Sequence changes in a computed minibinder for a PfkB family carbohydrate kinase

The binder covers a face of the target formed by one strand, one helix and the loops beside them, where apolar side chains lie close to charged and polar ones. The target is a PfkB family carbohydrate kinase from Pseudomonadota, a member of a family that phosphorylates sugars and related compounds; the sequence used may be a single domain. Every structure and every effect on binding described here was computed with a structure prediction model, and none was measured.

Target sequence: MSLQAITVTLNPAIDQTIQLEHLQPGAVHRASSVRNDAGGKGINVAACLADWGSQVAALGVLGVGNAGVFKALFRERGIADHCQRVAGETRTNLKLVDARSNDTTDINLPGLRLGPAHLQGVADHLAPLLRPGLPVVLSGSLPAGLPDDRWLALPAQASAARARVLRDPSGMPLA
Starting binder sequence: GLRIRPFALEIEFKDKRGRRRKMIQEFEYIYDDDDDDDDDDDDERIYRIAKEYLRALLREAGATDIRVRLL

Predicted complex (target, then binder):
Amino acid sequence: MSLQAITVTLNPAIDQTIQLEHLQPGAVHRASSVRNDAGGKGINVAACLADWGSQVAALGVLGVGNAGVFKALFRERGIADHCQRVAGETRTNLKLVDARSNDTTDINLPGLRLGPAHLQGVADHLAPLLRPGLPVVLSGSLPAGLPDDRWLALPAQASAARARVLRDPSGMPLA
Amino acid sequence: GLRIRPFALEIEFKDKRGRRRKMIQEFEYIYDDDDDDDDDDDDERIYRIAKEYLRALLREAGATDIRVRLL
């Protein structure tokens, strides 16, 4: 089966959901449960496309220290894992769920710092996958450390190979 | 050279809490304009990719009753 889409996520996240009875600033809390889910717009899109039967590759950058949740998702959904591995941890977005109020408080931790060599690694993973007409979607926020225009090397590479390149420039979550 | 063409889709959906929502999502179509066969067929194909992307993103977030319209 040939590849039908590529998603590129340069700043993915782990969504860590922490269940609490009641969130009180200044108190010590004991979570009733904690769960970690692979996140990031392009990762979520890849998961959904794979569930609907599409052959999809996930590209981007994952920290080696906590890549396991992404690898499990990719294996479970049949997503082709072409993510560049880098030292460190993918950022974690904490979601504190207050069972009493049914409110969620988000705490977003800082993410990976990437440089040109890491971007070149993503480009190297991308090159052999490209085919004319292939959808390539770049989405999500940019990580710290990249010069403003350096990321354009990726859509330029894909366009040169006659892929259909779409970018979601929004950093904001939809829901 | 490399061109960036913005466009937007209007989305209506029912969120995971059952509330009806409406939003506008902006996109960028990125292409090389050295190819002179940039026709309506290419526009329709990029619109379908954007629609499928949005449907996937919203479904993963628990949305239902998703309707998408080109602006």

On the target, the strand ran from R164 to D168 and the helix contributed K41, N44, V45, C48 and L49. The 71-residue binder met them with its second strand and its first helix, joined by a loop rich in aspartate. Binder E28 and I30 formed backbone hydrogen bonds with target R167 and V165. Binder F7, F27, I46, I49 and A50 packed on target L166, while binder Y53, A56 and L57 lay against the target helix. The starting binder served as the first parent sequence, and each mutant was compared with the parent sequence of its time.

The first mutant was E28K + D42T. In the parent sequence, strand residue E28 formed a salt bridge with target R167 and packed on P169, and helix residue D42 formed a salt bridge with target R164. If E28K + D42T were made, binding to the target would probably be severely compromised, so the parent sequence was kept. K28 retained only the backbone hydrogen bonds to R167, and T42 merely packed on R164. A likely contributor was the positive charge of K28 facing the positive charge of R167.

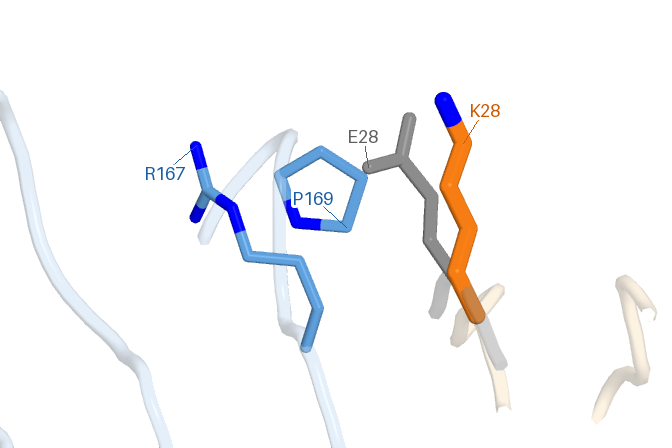
Close-up of E28K, with the old side chain in gray, the new one in orange and target residues R167 and P169 in blue. In every panel, a dashed line is a polar contact in that particular model; only those that persist from model to model count as bonds in the text.

The next mutant, F7A + D42N, changed a first-strand phenylalanine that packed on target L166 and the same D42, with its salt bridge to R164. F7A + D42N was expected to weaken the complex with the target greatly, and the parent sequence stood. The model placed neither new side chain with confidence. Alanine offers much less apolar surface than phenylalanine, which may have cost contact with L166, but the two mutations were not separated.

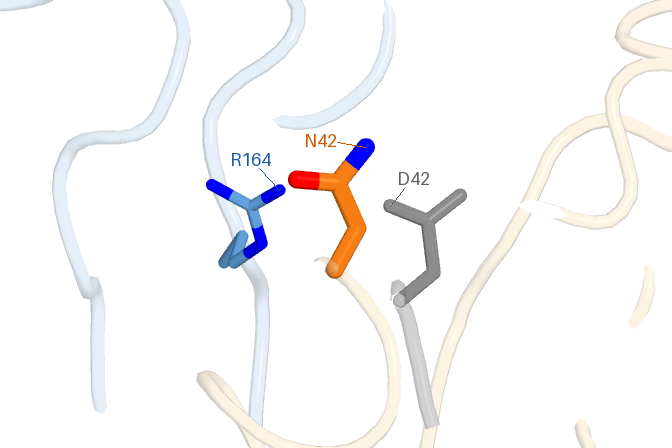
Close-up of D42N beside target R164, with the mutant laid onto the pose of the earlier design.

In F7Y + Y29V + I49M, F7 again packed on target L166, Y29 on the second strand made only slight contact with V165, and helix residue I49 packed on P135, R164 and L166. Were F7Y + Y29V + I49M engineered into the binder, the target would be expected to find it a much looser partner. The parent sequence was retained. The mutant's binding pose was uncertain, so no new contacts could be read. The added hydroxyl of Y7 may have suited apolar L166 poorly, though any of the three mutations could have contributed.

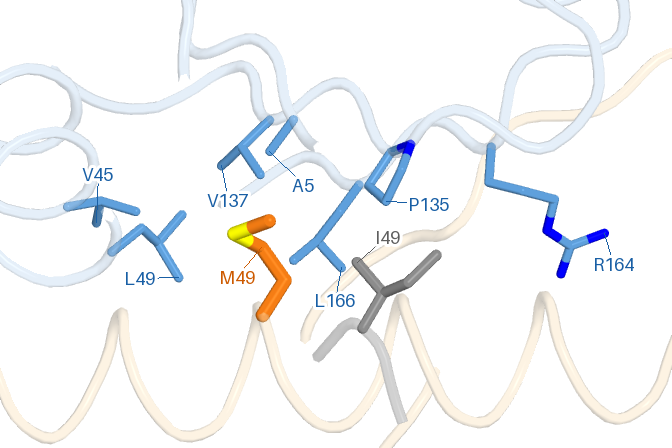
Close-up of I49M with target residues A5, V45, L49, P135, V137, R164 and L166.

E26T + Y31H + E60T followed. E26 lay at the edge of target D168 and P169, Y31 grazed S159, and helix residue E60 packed on N44 with its charge near that of D51. Set against the parent sequence, the E26T + Y31H + E60T mutant was predicted to be a far weaker binder, and it was not carried forward. T26 and H31 still made only marginal contacts, H31 now also reaching R164, and T60 lost its hold on N44. Elsewhere, binder R45 moved from R164 to P135. These shifts did not clearly explain so large a predicted loss.

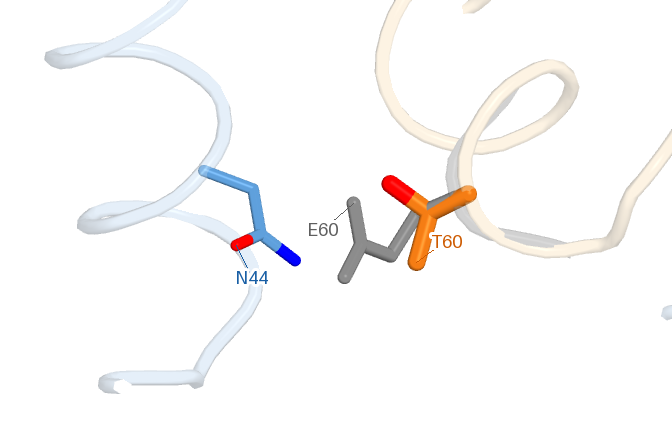
Close-up of E60T near target N44, with the old binder laid onto the new pose.

K16R + R17H altered two neighboring residues in the loop between the binder's first two strands, neither of which had a steady contact with the target. If K16R + R17H were made, binding would probably be untouched, and the parent sequence did not change. R16 came just within reach of target A175, while H17 still touched nothing consistently. The small response was in keeping with a site at the margin of the interface.

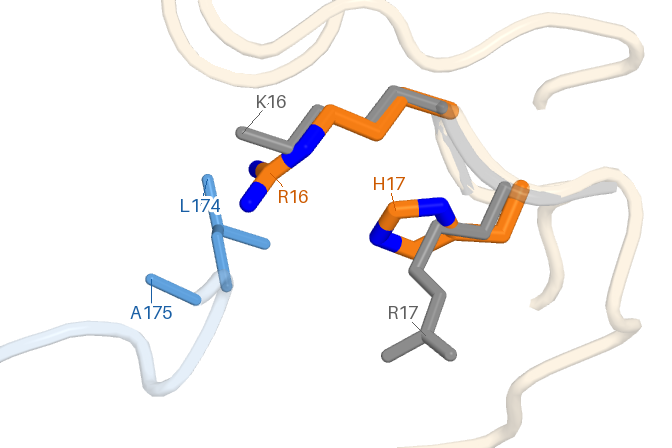
Close-up of K16R and R17H with target residues L174 and A175.

A56N + A61V changed two small helix residues: A56 packed on target V45, C48 and L49, and A61 lightly touched A175. A56N + A61V was expected to weaken the complex with the target greatly, leaving the parent sequence in place. Neither new side chain had a reliable position. Asparagine is larger and more polar than alanine, a probable poor match for V45 and L49, although A61V may also have mattered.

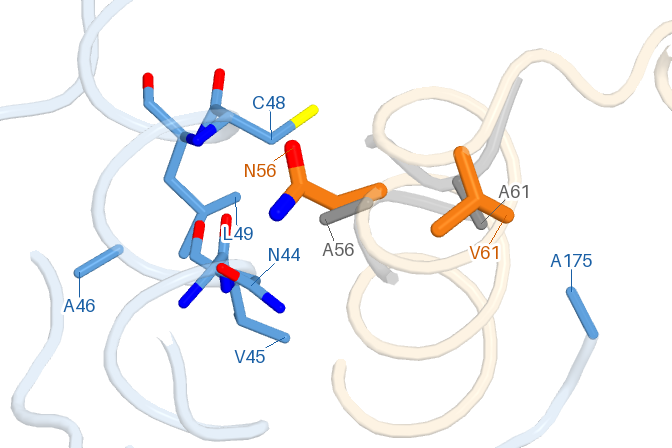
Close-up of A56N and A61V with target residues N44, V45, A46, C48, L49 and A175, the mutant laid onto the pose of the earlier design.

F27E + E60T paired a second-strand phenylalanine, which packed on target L166 and D168, with E60 and its packing on N44. With F27E + E60T engineered in, the target was predicted to find the binder a much looser partner; the parent sequence remained. The new contacts could not be assigned with confidence. E27 would bring a negative charge toward D168 and give up aromatic surface near L166, a plausible reason for the loss.

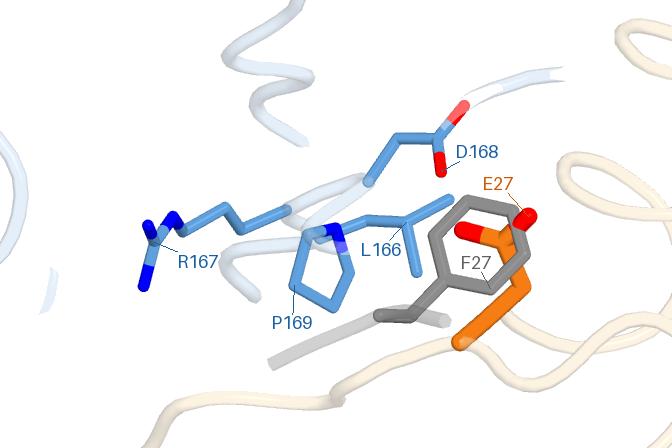
Close-up of F27E with target residues L166, R167, D168 and P169.

In K16R + E52V + A63S, the loop residues K16 and A63 had no steady target contacts, whereas E52, on the helix, packed on target L49. Set against the parent sequence, the K16R + E52V + A63S mutant was predicted to be a stronger binder, and it became the new parent sequence. V52 packed on target C48, L49 and W52, R16 grazed T104, and S63 stayed free. Binder R17 gained a salt bridge with D103, and Y29 gained a hydrogen bond to R164. Exchanging a charged side chain for an apolar one beside L49 may have helped, but the combination does not prove it.

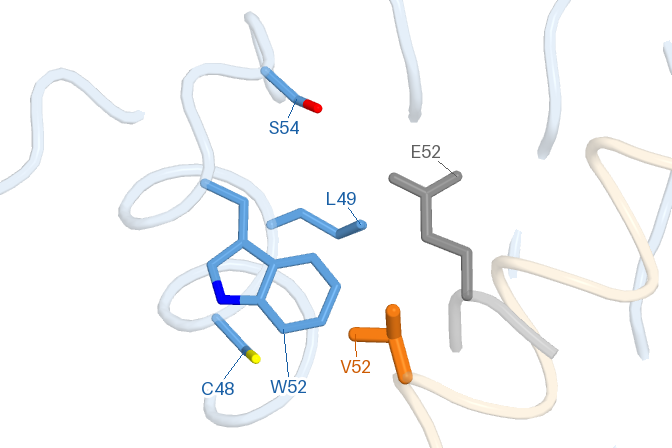
Close-up of E52V with target residues C48, L49, W52 and S54.

E28V + Y31Q + Y53K was built on this new parent sequence. E28 held its salt bridge with target R167, Y31 packed on R164, and helix residue Y53 packed on K41, V45, V137 and D168 while hydrogen bonding to D168. If E28V + Y31Q + Y53K were made, binding would probably be severely compromised, so the parent sequence was unchanged. The model settled on no reliable arrangement for the three new residues. Valine cannot form a salt bridge with R167, which may explain part of the effect.

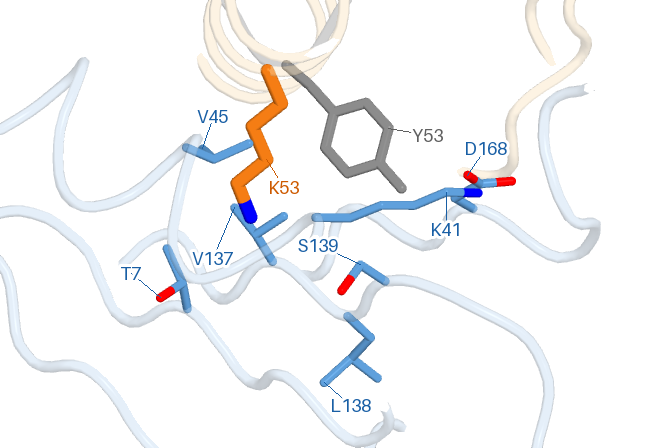
Close-up of Y53K with target residues T7, K41, V45, V137, L138, S139 and D168, the mutant laid onto the pose of the earlier design.

F27W + R45Y + Y53M altered F27, still packed on L166 and D168, along with R45, which packed on P135, and Y53, with its contacts to the target helix and D168. F27W + R45Y + Y53M was expected to weaken the complex greatly, and the parent sequence was kept. No contact of the new side chains was dependable. Methionine lacks the hydroxyl with which tyrosine can hydrogen bond, so the link to D168 was probably lost, but its share of the effect was not isolated.

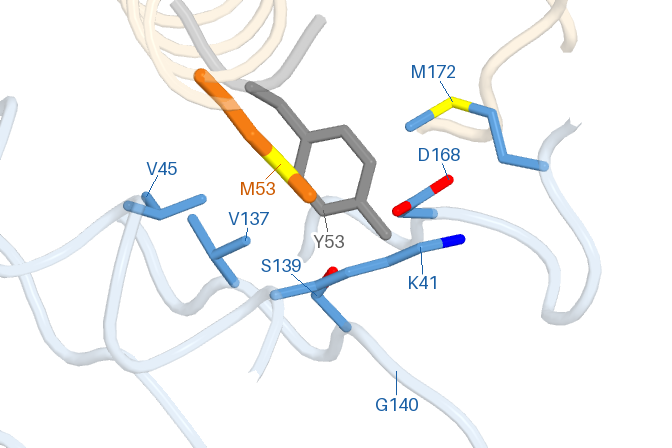
Close-up of Y53M with target residues K41, V45, V137, S139, G140, D168 and M172.

F27W + D42Y returned to F27 and combined it with D42, which packed on target R164 and formed a salt bridge with it. Were F27W + D42Y engineered into the binder, the target would be expected to find it a much looser partner, and the parent sequence stayed. Again the pose was too uncertain to assign contacts. Tryptophan is bulkier than phenylalanine and may have fitted poorly against L166, though D42Y could equally have been responsible.

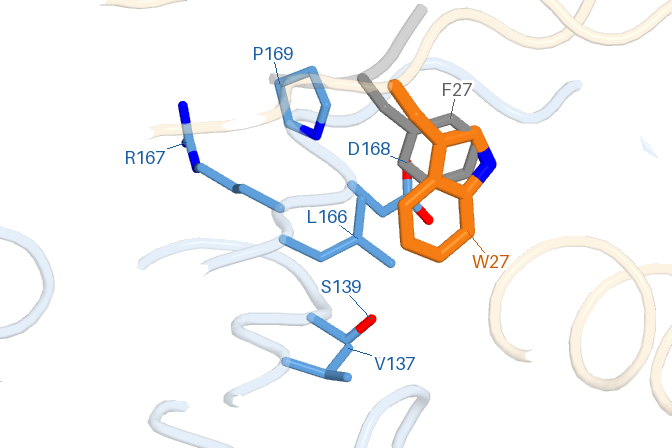
Close-up of F27W with target residues V137, S139, L166, R167, D168 and P169.

Q25A + I46M joined a second-strand glutamine, hydrogen bonded to target D168 and packed on M172, to a helix isoleucine packed on P135, R164 and L166. Set against the parent sequence, the Q25A + I46M mutant was predicted to be a far weaker binder and was set aside. M46 kept all the contacts of I46 and added V165, whereas A25 had no steady contact. The missing polar partner for D168 was therefore the more visible change, although I46M was not tested alone.

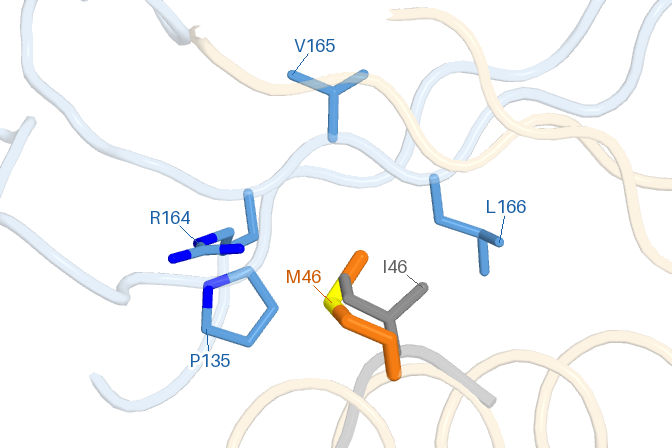
Close-up of I46M with target residues P135, R164, V165 and L166.

Y31D + E60R changed Y31, packed on target R164, and E60, whose negative charge lay near that of D15. If Y31D + E60R were made, binding would probably be untouched, and the parent sequence carried on. D31 formed a salt bridge with R164, and R60 formed one with D15, along with hydrogen bonds to N44 and the backbone of A38. Binder R3 meanwhile came near R164, placing like charges together, which may have offset some of the gain.

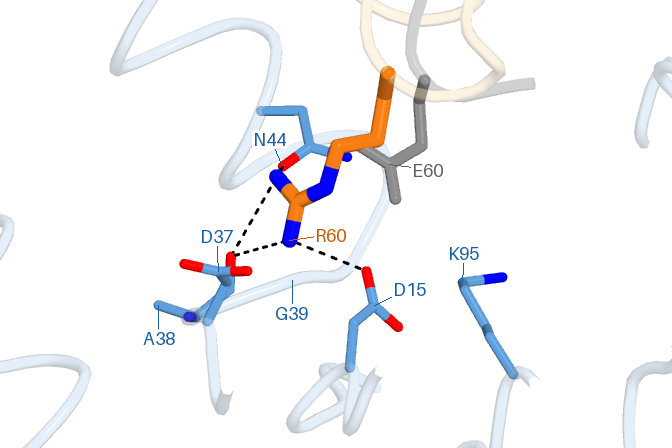
Close-up of E60R with target residues D15, D37, A38, G39, N44 and K95.

D32A + D42A removed two acids, one at each end of the aspartate-rich stretch. D32 packed on target S159, and D42 packed on R164 and formed a salt bridge with it. D32A + D42A was expected to strengthen the complex with the target, and the double mutant became the parent sequence. A32 still packed on S159 and A42 on R164, and the backbone of D36 gained a hydrogen bond to R164. With a salt bridge lost, the contacts did not fully account for the predicted improvement.

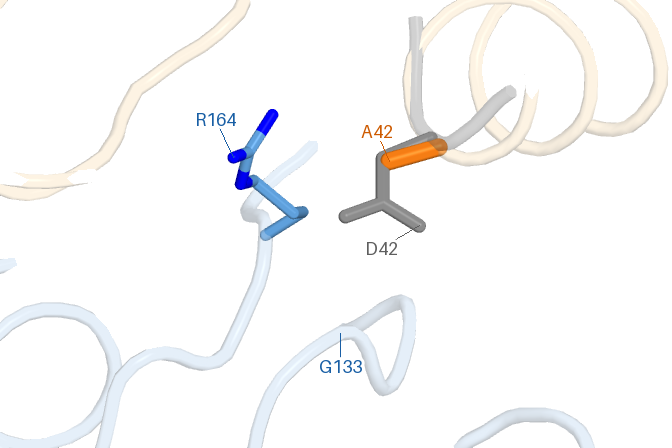
Close-up of D42A with target residues G133 and R164.

I30V + D34Q + Y53K changed I30, packed on target P155, V165 and R167; D34, in a salt bridge with R162; and Y53, packed on V45, V137, S139 and D168 and hydrogen bonded to D168. With I30V + D34Q + Y53K engineered in, the target was predicted to find the binder a much looser partner, and the parent sequence was kept. V30 packed only on V165, and Q34 lost R162, although D35 picked it up. K53 formed a salt bridge with D168 but no longer packed on V137, and the hydrogen bond from Q25 to D168 disappeared. The new charge pair probably did not make up for the lost aromatic and apolar contacts.

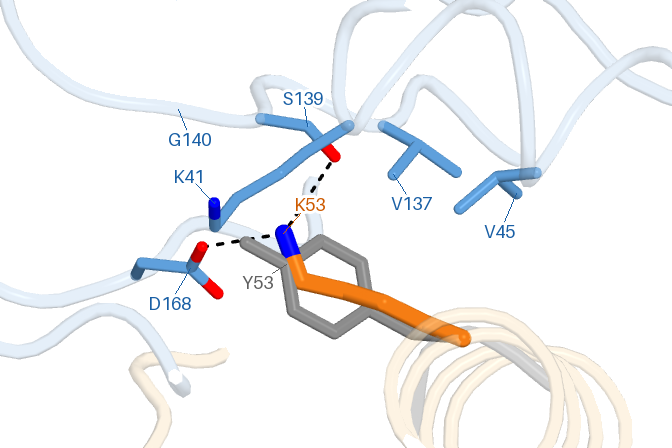
Close-up of Y53K with target residues K41, V45, V137, S139, G140 and D168.

L54I + L57N changed two helix leucines: L54 had no steady contact, and L57 packed on target K41. Set against the parent sequence, the L54I + L57N mutant was predicted to be a stronger binder and was carried forward. I54 packed on L174. N57 packed on K41, N44 and L174 and hydrogen bonded to N44 and the backbone of K41. Elsewhere, R16 gained a salt bridge with D106. A polar side chain probably suited the polar groups around position 57 better than leucine did.

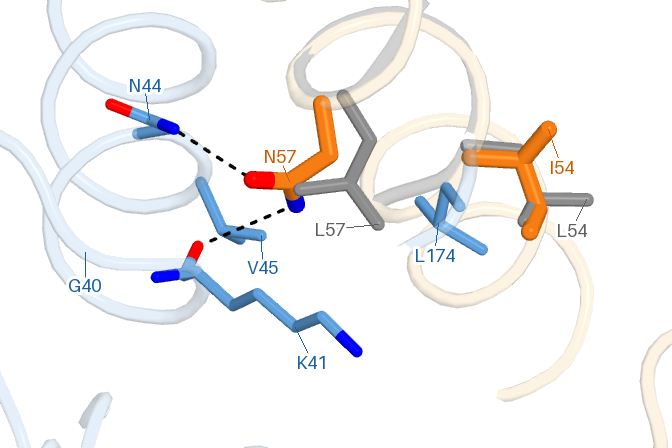
Close-up of L57N and L54I with target residues G40, K41, N44, V45 and L174.

This last mutant was the best design overall, predicted to bind far better than the starting binder. It carried K16R, D32A, D42A, E52V, L54I, L57N and A63S.

Final binder sequence: GLRIRPFALEIEFKDRRGRRRKMIQEFEYIYADDDDDDDDDADERIYRIAKVYIRANLREAGSTDIRVRLL

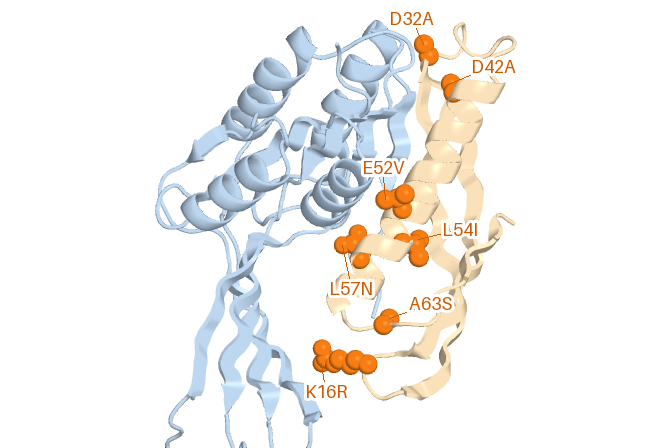
The whole final complex, with the target in pale blue, the binder in pale orange and the side chains that differ from the starting binder as orange spheres.

Taken together, the predictions favored a binder that sets apolar side chains against target L166, pairs its second strand with the target strand, and matches the mixed surface of the target helix. Phenylalanine was best kept at F7 and F27: every mutant that replaced either was predicted to be much weaker, though always alongside other mutations. E28 suited R167, and neither lysine nor valine appeared in a successful mutant there. Q25 and Y53 both served D168; lysine at position 53 failed in two combinations, even when it formed a salt bridge, and methionine failed in one. A small residue at A56 and an apolar one at V52 appeared to suit the target helix, while N57 offered hydrogen bonds to K41 and N44.

Acids opposite R164 were less essential than their charge suggested, since D42A was accepted together with D32A, and D35 and D43 still formed salt bridges with R164 in the final design. At position 60, arginine was tolerated alongside Y31D without a predicted gain, even with several new polar contacts. The changes to avoid were charge at F27, positive charge beside R167, and the loss of polar partners for D168. Because most mutations were tested in combination, these remain preferences of the model, to be checked one mutation at a time.